# Substitutions in a Minibinder Against a Polyketide Cyclase

The target is a polyketide cyclase from Streptomyces.

Target sequence: MASTEASELLALMERFAAAWNRHDIDALMSCMHPDGIYEASTGAGRDGERFSGESAVRDGYQSLLDRMPDAQWHDARHFVAGDRGVTEWTFTATKPNGARIETDGCDLLTFREGLIVRKSSLRKIRPDQPAD

Starting binder, the first baseline: MLTQEEKVKLRKKVRKAFKELMEIIPDAPNEQKFANMLADIYDKAPYAVTREDYEEVIRLAEELIRDVKKALKKKNQ

This is the structural model for those sequences.
Amino acid sequence: MASTEASELLALMERFAAAWNRHDIDALMSCMHPDGIYEASTGAGRDGERFSGESAVRDGYQSLLDRMPDAQWHDARHFVAGDRGVTEWTFTATKPNGARIETDGCDLLTFREGLIVRKSSLRKIRPDQPAD
Amino acid sequence: MLTQEEKVKLRKKVRKAFKELMEIIPDAPNEQKFANMLADIYDKAPYAVTREDYEEVIRLAEELIRDVKKALKKKNQ
């Protein structure tokens, strides 16, 4: 049965979020448009660290997963309006020294041809938390 | 100035150094000190923009590798 455009995009967002939590780089890239842009929540630019094109986006995602091998995005909530979407989450990770990151954030998404063409991530500015 | 492809190459060098550090620091004497130093470098890496920025991150990571290996050698004497 053909689903609505919003329904298909919500399914894509669910697959993308699941791929992040599995640390599955190939699944992540399958959700991305080949001309995709990733704008990380950190970086020197006003739009964060920016990765443009398939190779650079893969590199950016891989760098995050390698730096934070226990990273998780909890309690994802997805919203879609036309060719735009938002996924809200709580991010957790452990730094090499045992310090914990735990903070709310979101992905601002733009879609093209049923794929993510822009993922712009934002997090609350919060100090590192004590080790568990 | 740096292209996306040049940044990818530089980031791969950073990741290689970080992976080595993650493997060797747990066995080192004064592990927590070295882990804190690695965490500081981790915090700098996403803010690299110029070639010089990336080269500084790489230099810091490689210097830390040498320091950890020196400490490991001394522990094993």

Every structure here is a computer prediction, and each mutant is judged from its modelled complex, not from a binding experiment.

## R15->K + K19->R + A39->R

What happens when the binder swaps the basic residues at two helix 1 positions, R15->K and K19->R, and also takes A39->R in helix 2? This mutant is predicted to bind much worse, so the baseline stays. In the baseline, R15 forms salt bridges with target D59 and D66 and a hydrogen bond to S63, K19 pairs with D66, and A39 rests against N97. The mutant has no reliable modelled pose, so its new contacts cannot be read. One possible reason is that A39->R brings positive charge towards a patch containing target R67 and K95.

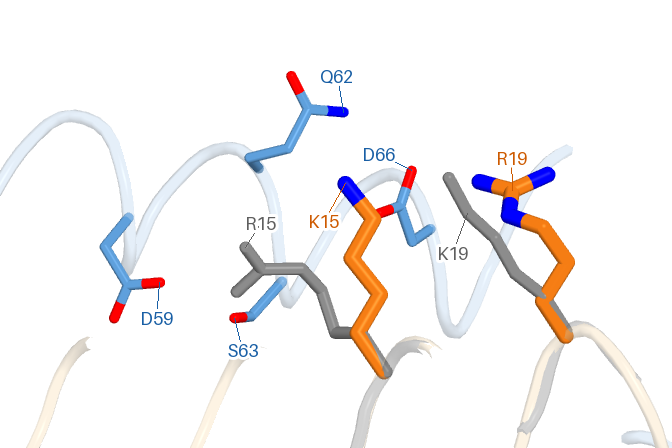
Close-up of R15->K and K19->R laid onto the earlier design's pose, with old side chains gray, new ones orange and target residues D59, Q62, S63 and D66 blue. In every panel, a dashed line is a polar contact in that particular model; only those that persist from model to model count as bonds in the text.

## K19->N + Y47->T

How does the baseline respond to K19->N in helix 1 together with Y47->T in helix 2? The substitutions are expected to reduce affinity strongly, and the baseline is kept. K19 starts with a salt bridge to target D66, while Y47 lies against T42 and G43. Afterwards N19 only grazes D66, and T47 makes slight contact with G43 and A44. Both new side chains are smaller, and asparagine has no charge to offer D66, which probably explains the thinner contacts. The two effects cannot be separated.

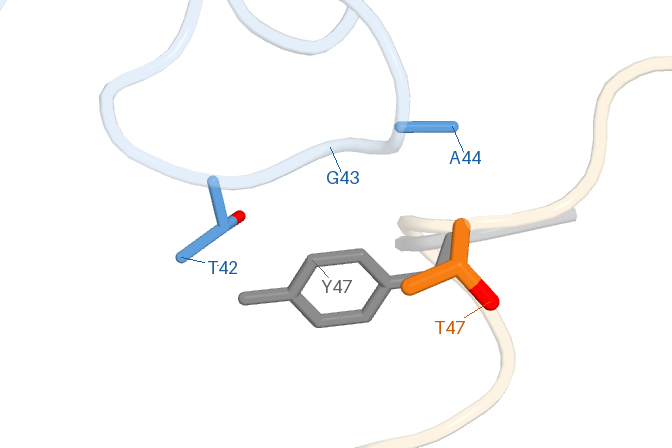
Close-up of Y47->T near target residues T42, G43 and A44.

## Y42->F + D43->N

Can two neighbours in helix 2 lose a little polarity and charge, through Y42->F and D43->N? The modelled interaction gets far weaker, and the baseline does not change. Y42 originally sits against target R67 and P96. D43 forms a salt bridge with K95, although it also lies near the like-charged D128. No trustworthy pose emerges for the mutant, so the fate of these contacts is unknown. Neutral N43 cannot form a salt bridge with K95, a likely part of the loss, but F42 may contribute too.

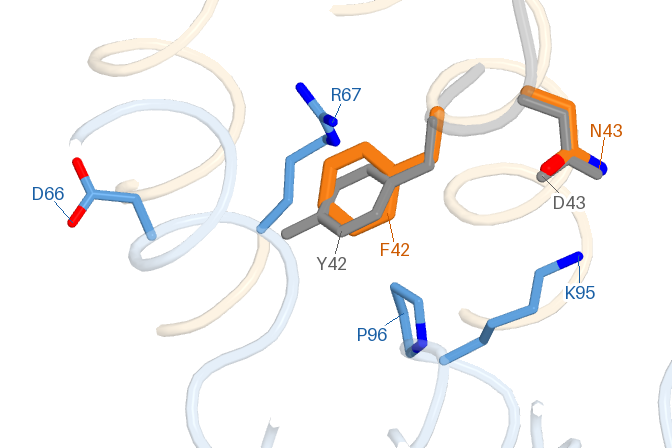
Close-up of Y42->F and D43->N laid onto the earlier design's pose, near target residues D66, R67, K95 and P96.

## R11->H + R15->K + P46->R

What if helix 1 takes R11->H and R15->K while P46->R changes helix 2? This mutant is expected to be a much weaker binder, leaving the baseline in place. R11 bridges to target E49 and D59 and lies along F51; R15 serves D59, D66 and S63. P46 has only light contacts, among them E49 and R67. The prediction does not settle on a dependable arrangement for the mutant. Histidine is usually less positively charged than arginine, so weaker pairing with the acidic residues is a plausible factor, though not an isolated one.

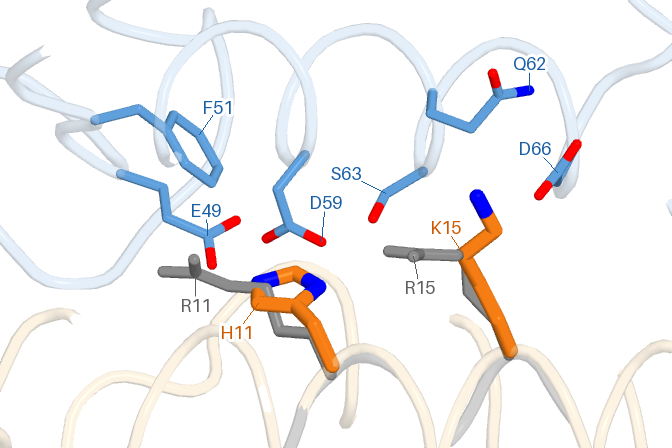
Close-up of R11->H and R15->K laid onto the earlier design's pose, near target residues E49, F51, D59, Q62, S63 and D66.

## K19->S + M22->F + Q32->H

Now consider K19->S and M22->F in helix 1, with Q32->H in helix 2: does the baseline gain or lose? It is predicted to bind worse with them, so they are not carried forward. F22 still lies against target P69, as M22 did. S19, however, has no steady contact where K19 paired with D66, and H32 loses the hydrogen bond Q32 made to the backbone of N97. Unchanged Q4 also loses its bond to the backbone of S52. Serine's lack of charge probably accounts for the missing D66 pairing.

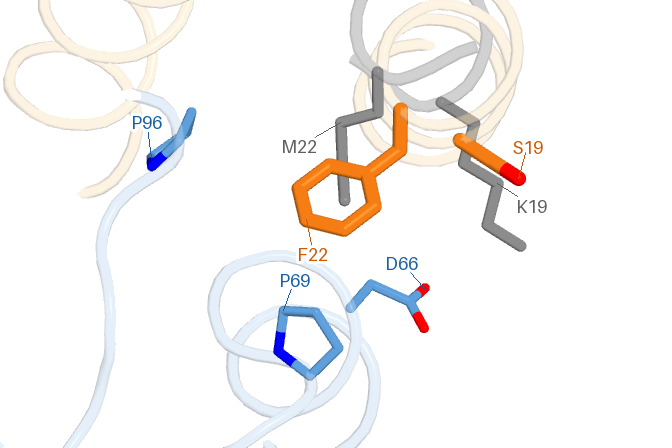
Close-up of K19->S and M22->F near target residues D66, P69 and P96.

## Q4->E + R11->Q

Does helix 1 tolerate Q4->E and R11->Q, one adding negative charge and the other removing positive charge? Together they are predicted to weaken binding greatly, and the baseline remains. Q4 had bonded to the backbone of target S52 and rested on A56; E4 has no steady contact. Q11 merely brushes E49 and F51, where R11 held salt bridges to E49 and D59. Elsewhere, R15 loses its bond to S63 and K19 its salt bridge to D66, despite small gains by M22 and Y47. Neutral glutamine cannot replace arginine's charge pairing, a probable contributor.

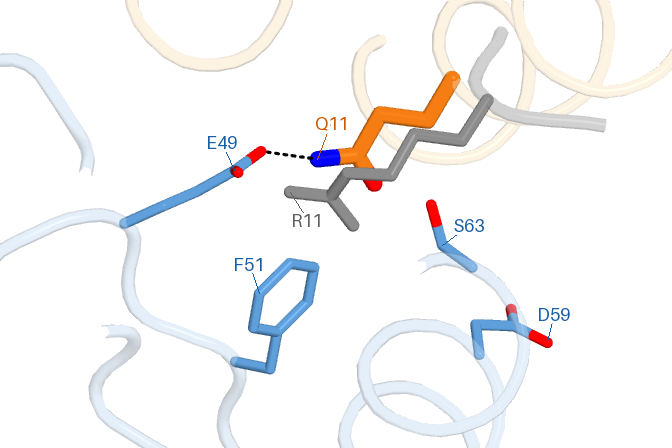
Close-up of R11->Q near target residues E49, F51, D59 and S63.

## Y42->P

What does a single substitution, Y42->P, do in the middle of helix 2? It is expected to reduce affinity by a wide margin, so Y42 stays in the baseline. Y42 lies against target R67 and P96, but the mutant yields no pose firm enough to show what P42 touches. Proline commonly disrupts helices and lacks tyrosine's aromatic ring, so a disturbed helix, a lost surface or both may be responsible.

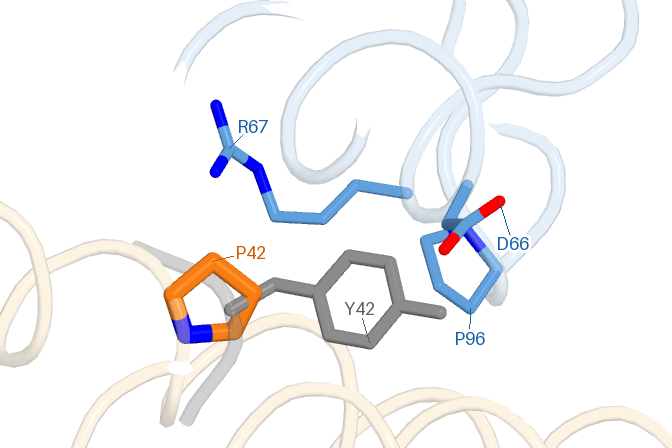
Close-up of Y42->P near target residues D66, R67 and P96.

## M37->K + A39->E + D43->E

Suppose helix 2 takes on three charged side chains at once: M37->K, A39->E and D43->E. The mutant is predicted to bind better than the baseline and replaces it. E39 forms salt bridges with target R67 and K95 while still resting on N97. E43 keeps the K95 salt bridge that D43 had, and K37, like M37, has no steady contact. Some helix 1 contacts with A56 and D59 disappear, while R11 gains a hydrogen bond to the backbone of R50. Negative E39 beside two positive target residues is a sensible explanation, but the three substitutions are not tested separately here.

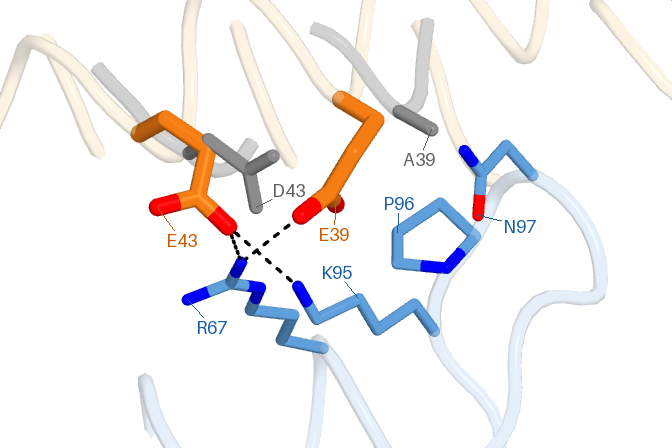
Close-up of A39->E and D43->E near target residues R67, K95, P96 and N97.

## Q4->K + E39->D + R59->K

With the new baseline, what follows from Q4->K in helix 1, E39->D in helix 2 and R59->K in helix 3? Predicted affinity is about the same, and the baseline is retained. K4 keeps the bond to the backbone of target S52 and adds packing there. D39 preserves both salt bridges, to R67 and K95, but no longer lies along K95. Binder position 59 has no steady contact before or after. All three substitutions conserve charge or introduce a polar equivalent, which fits the small change.

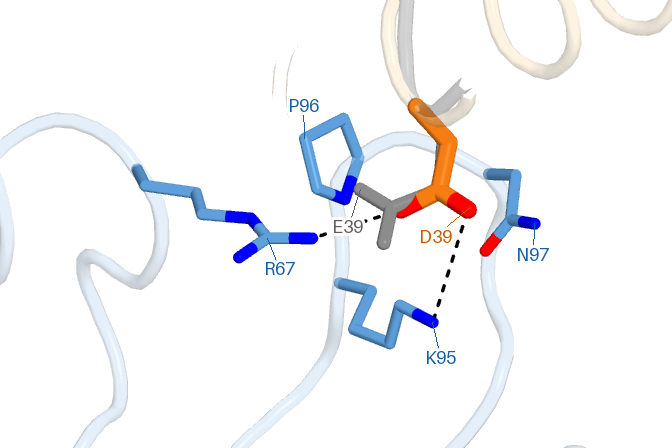
Close-up of E39->D near target residues R67, K95, P96 and N97.

## R15->Y + A35->L + E39->Q

Can larger or uncharged side chains serve at three positions, with R15->Y in helix 1 and A35->L plus E39->Q in helix 2? The set is predicted to weaken binding, so the baseline holds. Y15 still lies against target D59 and S63, but the salt bridge to D59 is gone. Q39 stays near K95 and N97 without E39's salt bridges. L35 does gain contact with P96, and K12 newly pairs with D59, yet M22 and L38 let go of P96. Lost charge pairing at 15 and 39 is the likeliest common thread.

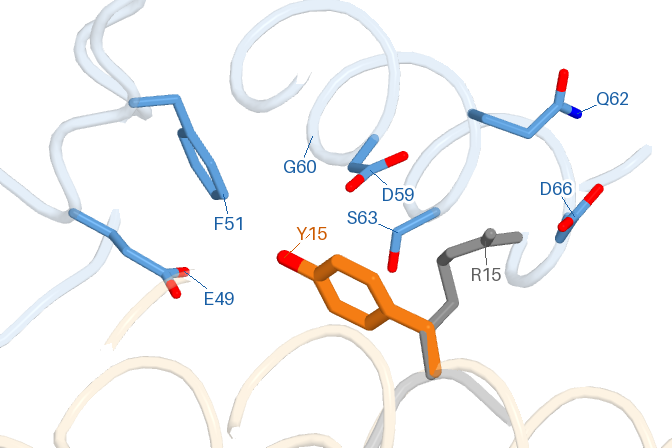
Close-up of R15->Y near target residues E49, F51, D59, G60, Q62, S63 and D66.

## Q4->K + Q32->D + P46->A

Q4->K returns in helix 1, now beside Q32->D and P46->A in helix 2; how does this combination fare? It is expected to be a far weaker binder, and nothing is carried forward. K4 only skims target S52 this time. D32 loses the bond to the backbone of N97, and A46 has only faint contacts where P46 rested on T42 and shared a backbone hydrogen bond with A44. R11 gains interactions with D59 and S63, evidently without compensating. Alanine's smaller side chain may explain the reduced contact at 46.

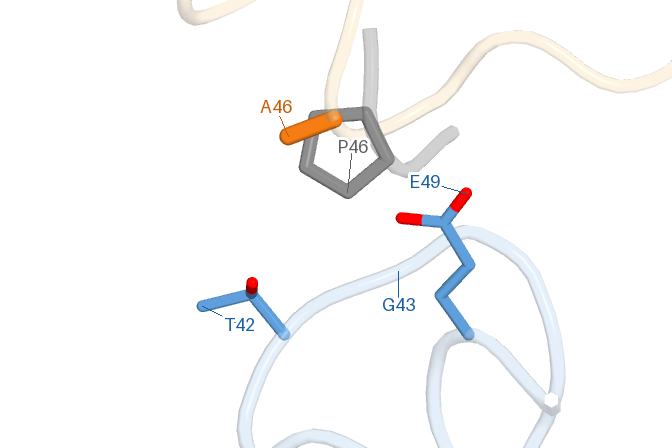
Close-up of P46->A near target residues T42, G43 and E49.

## N36->Q + E43->L

What comes of N36->Q and E43->L, a polar swap and a charge removal in helix 2? The modelled interaction gets weaker, and the baseline stands. Q36 actually forms a hydrogen bond with target N97, which N36 only grazes. L43, by contrast, loses the salt bridge to K95 and lightly touches R67. Because leucine carries no charge, that loss plausibly outweighs the gain at 36.

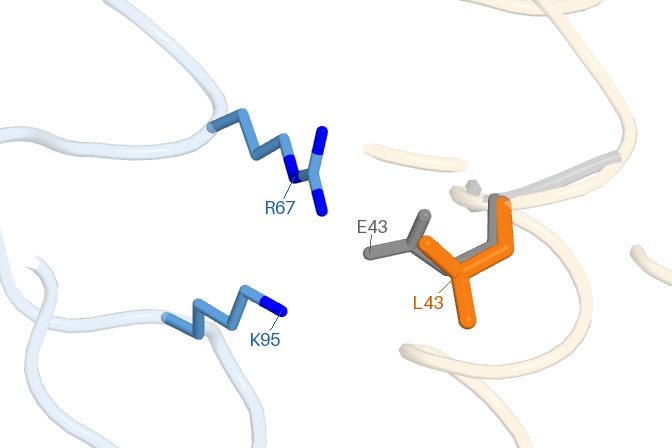
Close-up of E43->L near target residues R67 and K95.

## E39->P

How much depends on E39 alone, if it becomes proline? Quite a lot: E39->P is predicted to bind much worse, and E39 remains in the baseline. P39 still rests on target N97, but both salt bridges, to R67 and K95, vanish. Nearby Y42 gains contact with K95 and a hydrogen bond to N97. Proline is uncharged and can disturb a helix, so either property could underlie the drop.

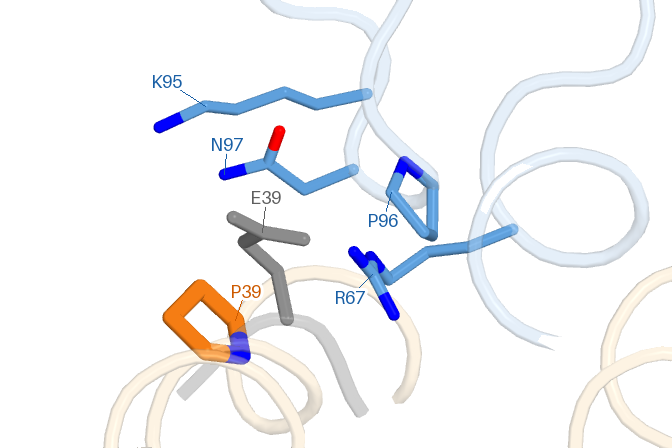
Close-up of E39->P near target residues R67, K95, P96 and N97.

## Q4->K + V8->D

Would helix 1 benefit from Q4->K paired with V8->D? This mutant is expected to enhance affinity and becomes the new baseline. K4 keeps the bond to the backbone of target S52 and also rests against that residue. D8 touches A56 only lightly, just as V8 did, while unchanged K12 gains a salt bridge with D59. The additional contacts fit the improvement, but they do not show which substitution is responsible.

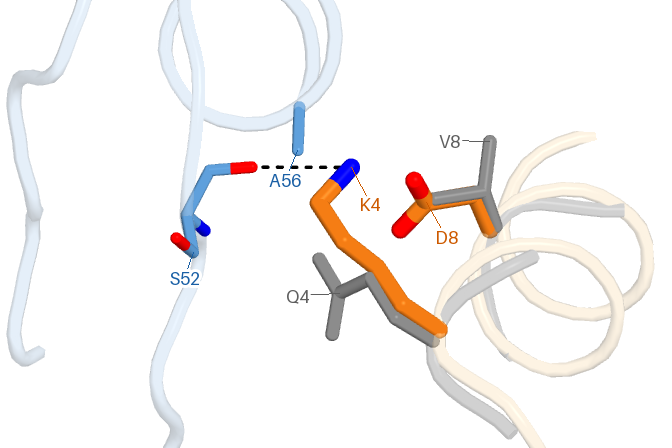
Close-up of Q4->K and V8->D near target residues S52 and A56.

## F18->L

Does it matter if F18, also in helix 1, becomes leucine? F18->L is predicted to strengthen binding, so L18 joins the baseline. Neither side chain has steady contact with the target. The one recorded gain is nearby K19 resting against target D66. The contacts therefore offer little direct explanation, even though this substitution was made alone.

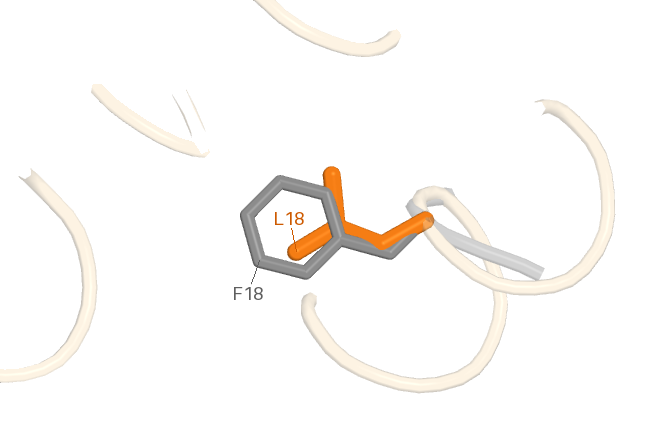
Close-up of F18->L, with no target residue close enough to be drawn.

## R11->W + E39->Y + Y47->Q

What if aromatic side chains replace charged ones through R11->W and E39->Y, while Y47->Q removes an aromatic one? The mutant is predicted to bind much worse, and the baseline is unchanged. R11 had paired with target E49 and bonded to the backbone of R50; E39 had bridged R67 and K95; Y47 had lain against G43 and A44. Without a dependable mutant pose, their replacements' contacts remain unknown. Neither W11 nor Y39 can supply the former salt bridges, a reasonable partial explanation.

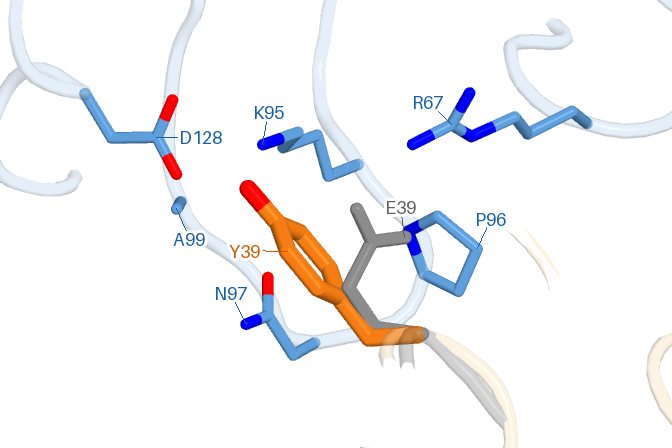
Close-up of E39->Y laid onto the earlier design's pose, near target residues R67, K95, P96, N97, A99 and D128.

## K12->Y + P46->H

Finally, can K12->Y in helix 1 and P46->H in helix 2 improve the baseline? They are expected to reduce affinity, so neither is adopted. Y12 barely meets target D59, whereas K12 formed a salt bridge with it. H46 exchanges P46's contact with T42 for a hydrogen bond to E49. Losing lysine's positive charge opposite D59 probably hurts, though the effect of H46 is not isolated.

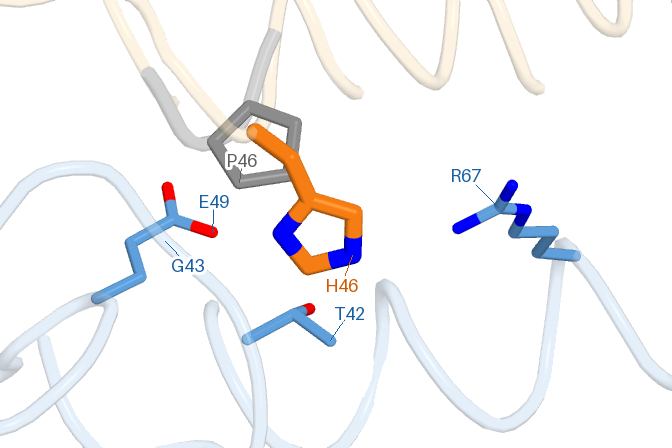
Close-up of P46->H near target residues T42, G43, E49 and R67.

## The final design

The best design overall is the baseline carrying Q4->K, V8->D, F18->L, M37->K, A39->E and D43->E. It is predicted to bind far better than the starting binder.

Final binder: MLTKEEKDKLRKKVRKALKELMEIIPDAPNEQKFANKLEDIYEKAPYAVTREDYEEVIRLAEELIRDVKKALKKKNQ

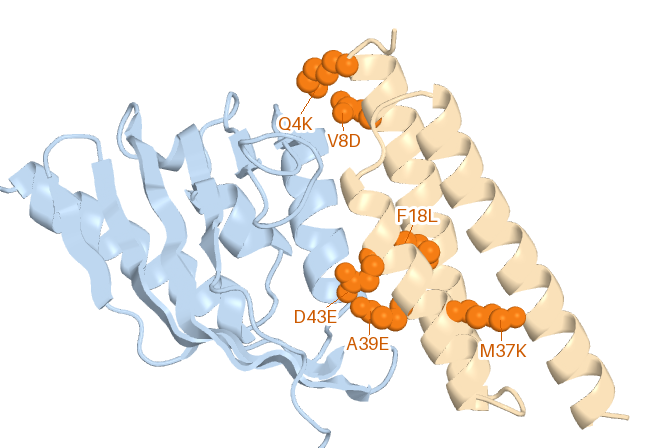
The whole final complex, with the target pale blue, the binder pale orange and side chains that differ from the start shown as orange spheres.

## What this target wants from a binder

The predictions favor two helices with opposite charge roles. Helix 1 should present positive side chains to the target's acidic residues: R11 to E49, K12 and R15 to D59, R15 also to D66, and K19 close to D66. Every replacement tried at these positions accompanies a predicted loss, even R15->K and K19->R, which keep the charge. All came in combinations, so the cost of each is uncertain.

Helix 2 should present negative charge to target R67 and K95. Glutamate suits positions 39 and 43; aspartate at 39 keeps the salt bridges in a mutant that fares about the same. Proline at 39 is clearly unfavorable, and at 42 too, where tyrosine lies against R67 and P96.

Around these charges, Q32 bonds to the backbone of N97, M22 and L38 rest on prolines, and P46 and Y47 cover the T42 to A44 loop. Changes at 32, 46 and 47 appear only in weaker mutants, always with others. Lysine at 4 can hold S52, but its results depend on its companions. Leucine at 18 is favored over phenylalanine for reasons the contacts leave open. Above all, avoid removing charge that already has a partner, or placing positive charge near R67 and K95.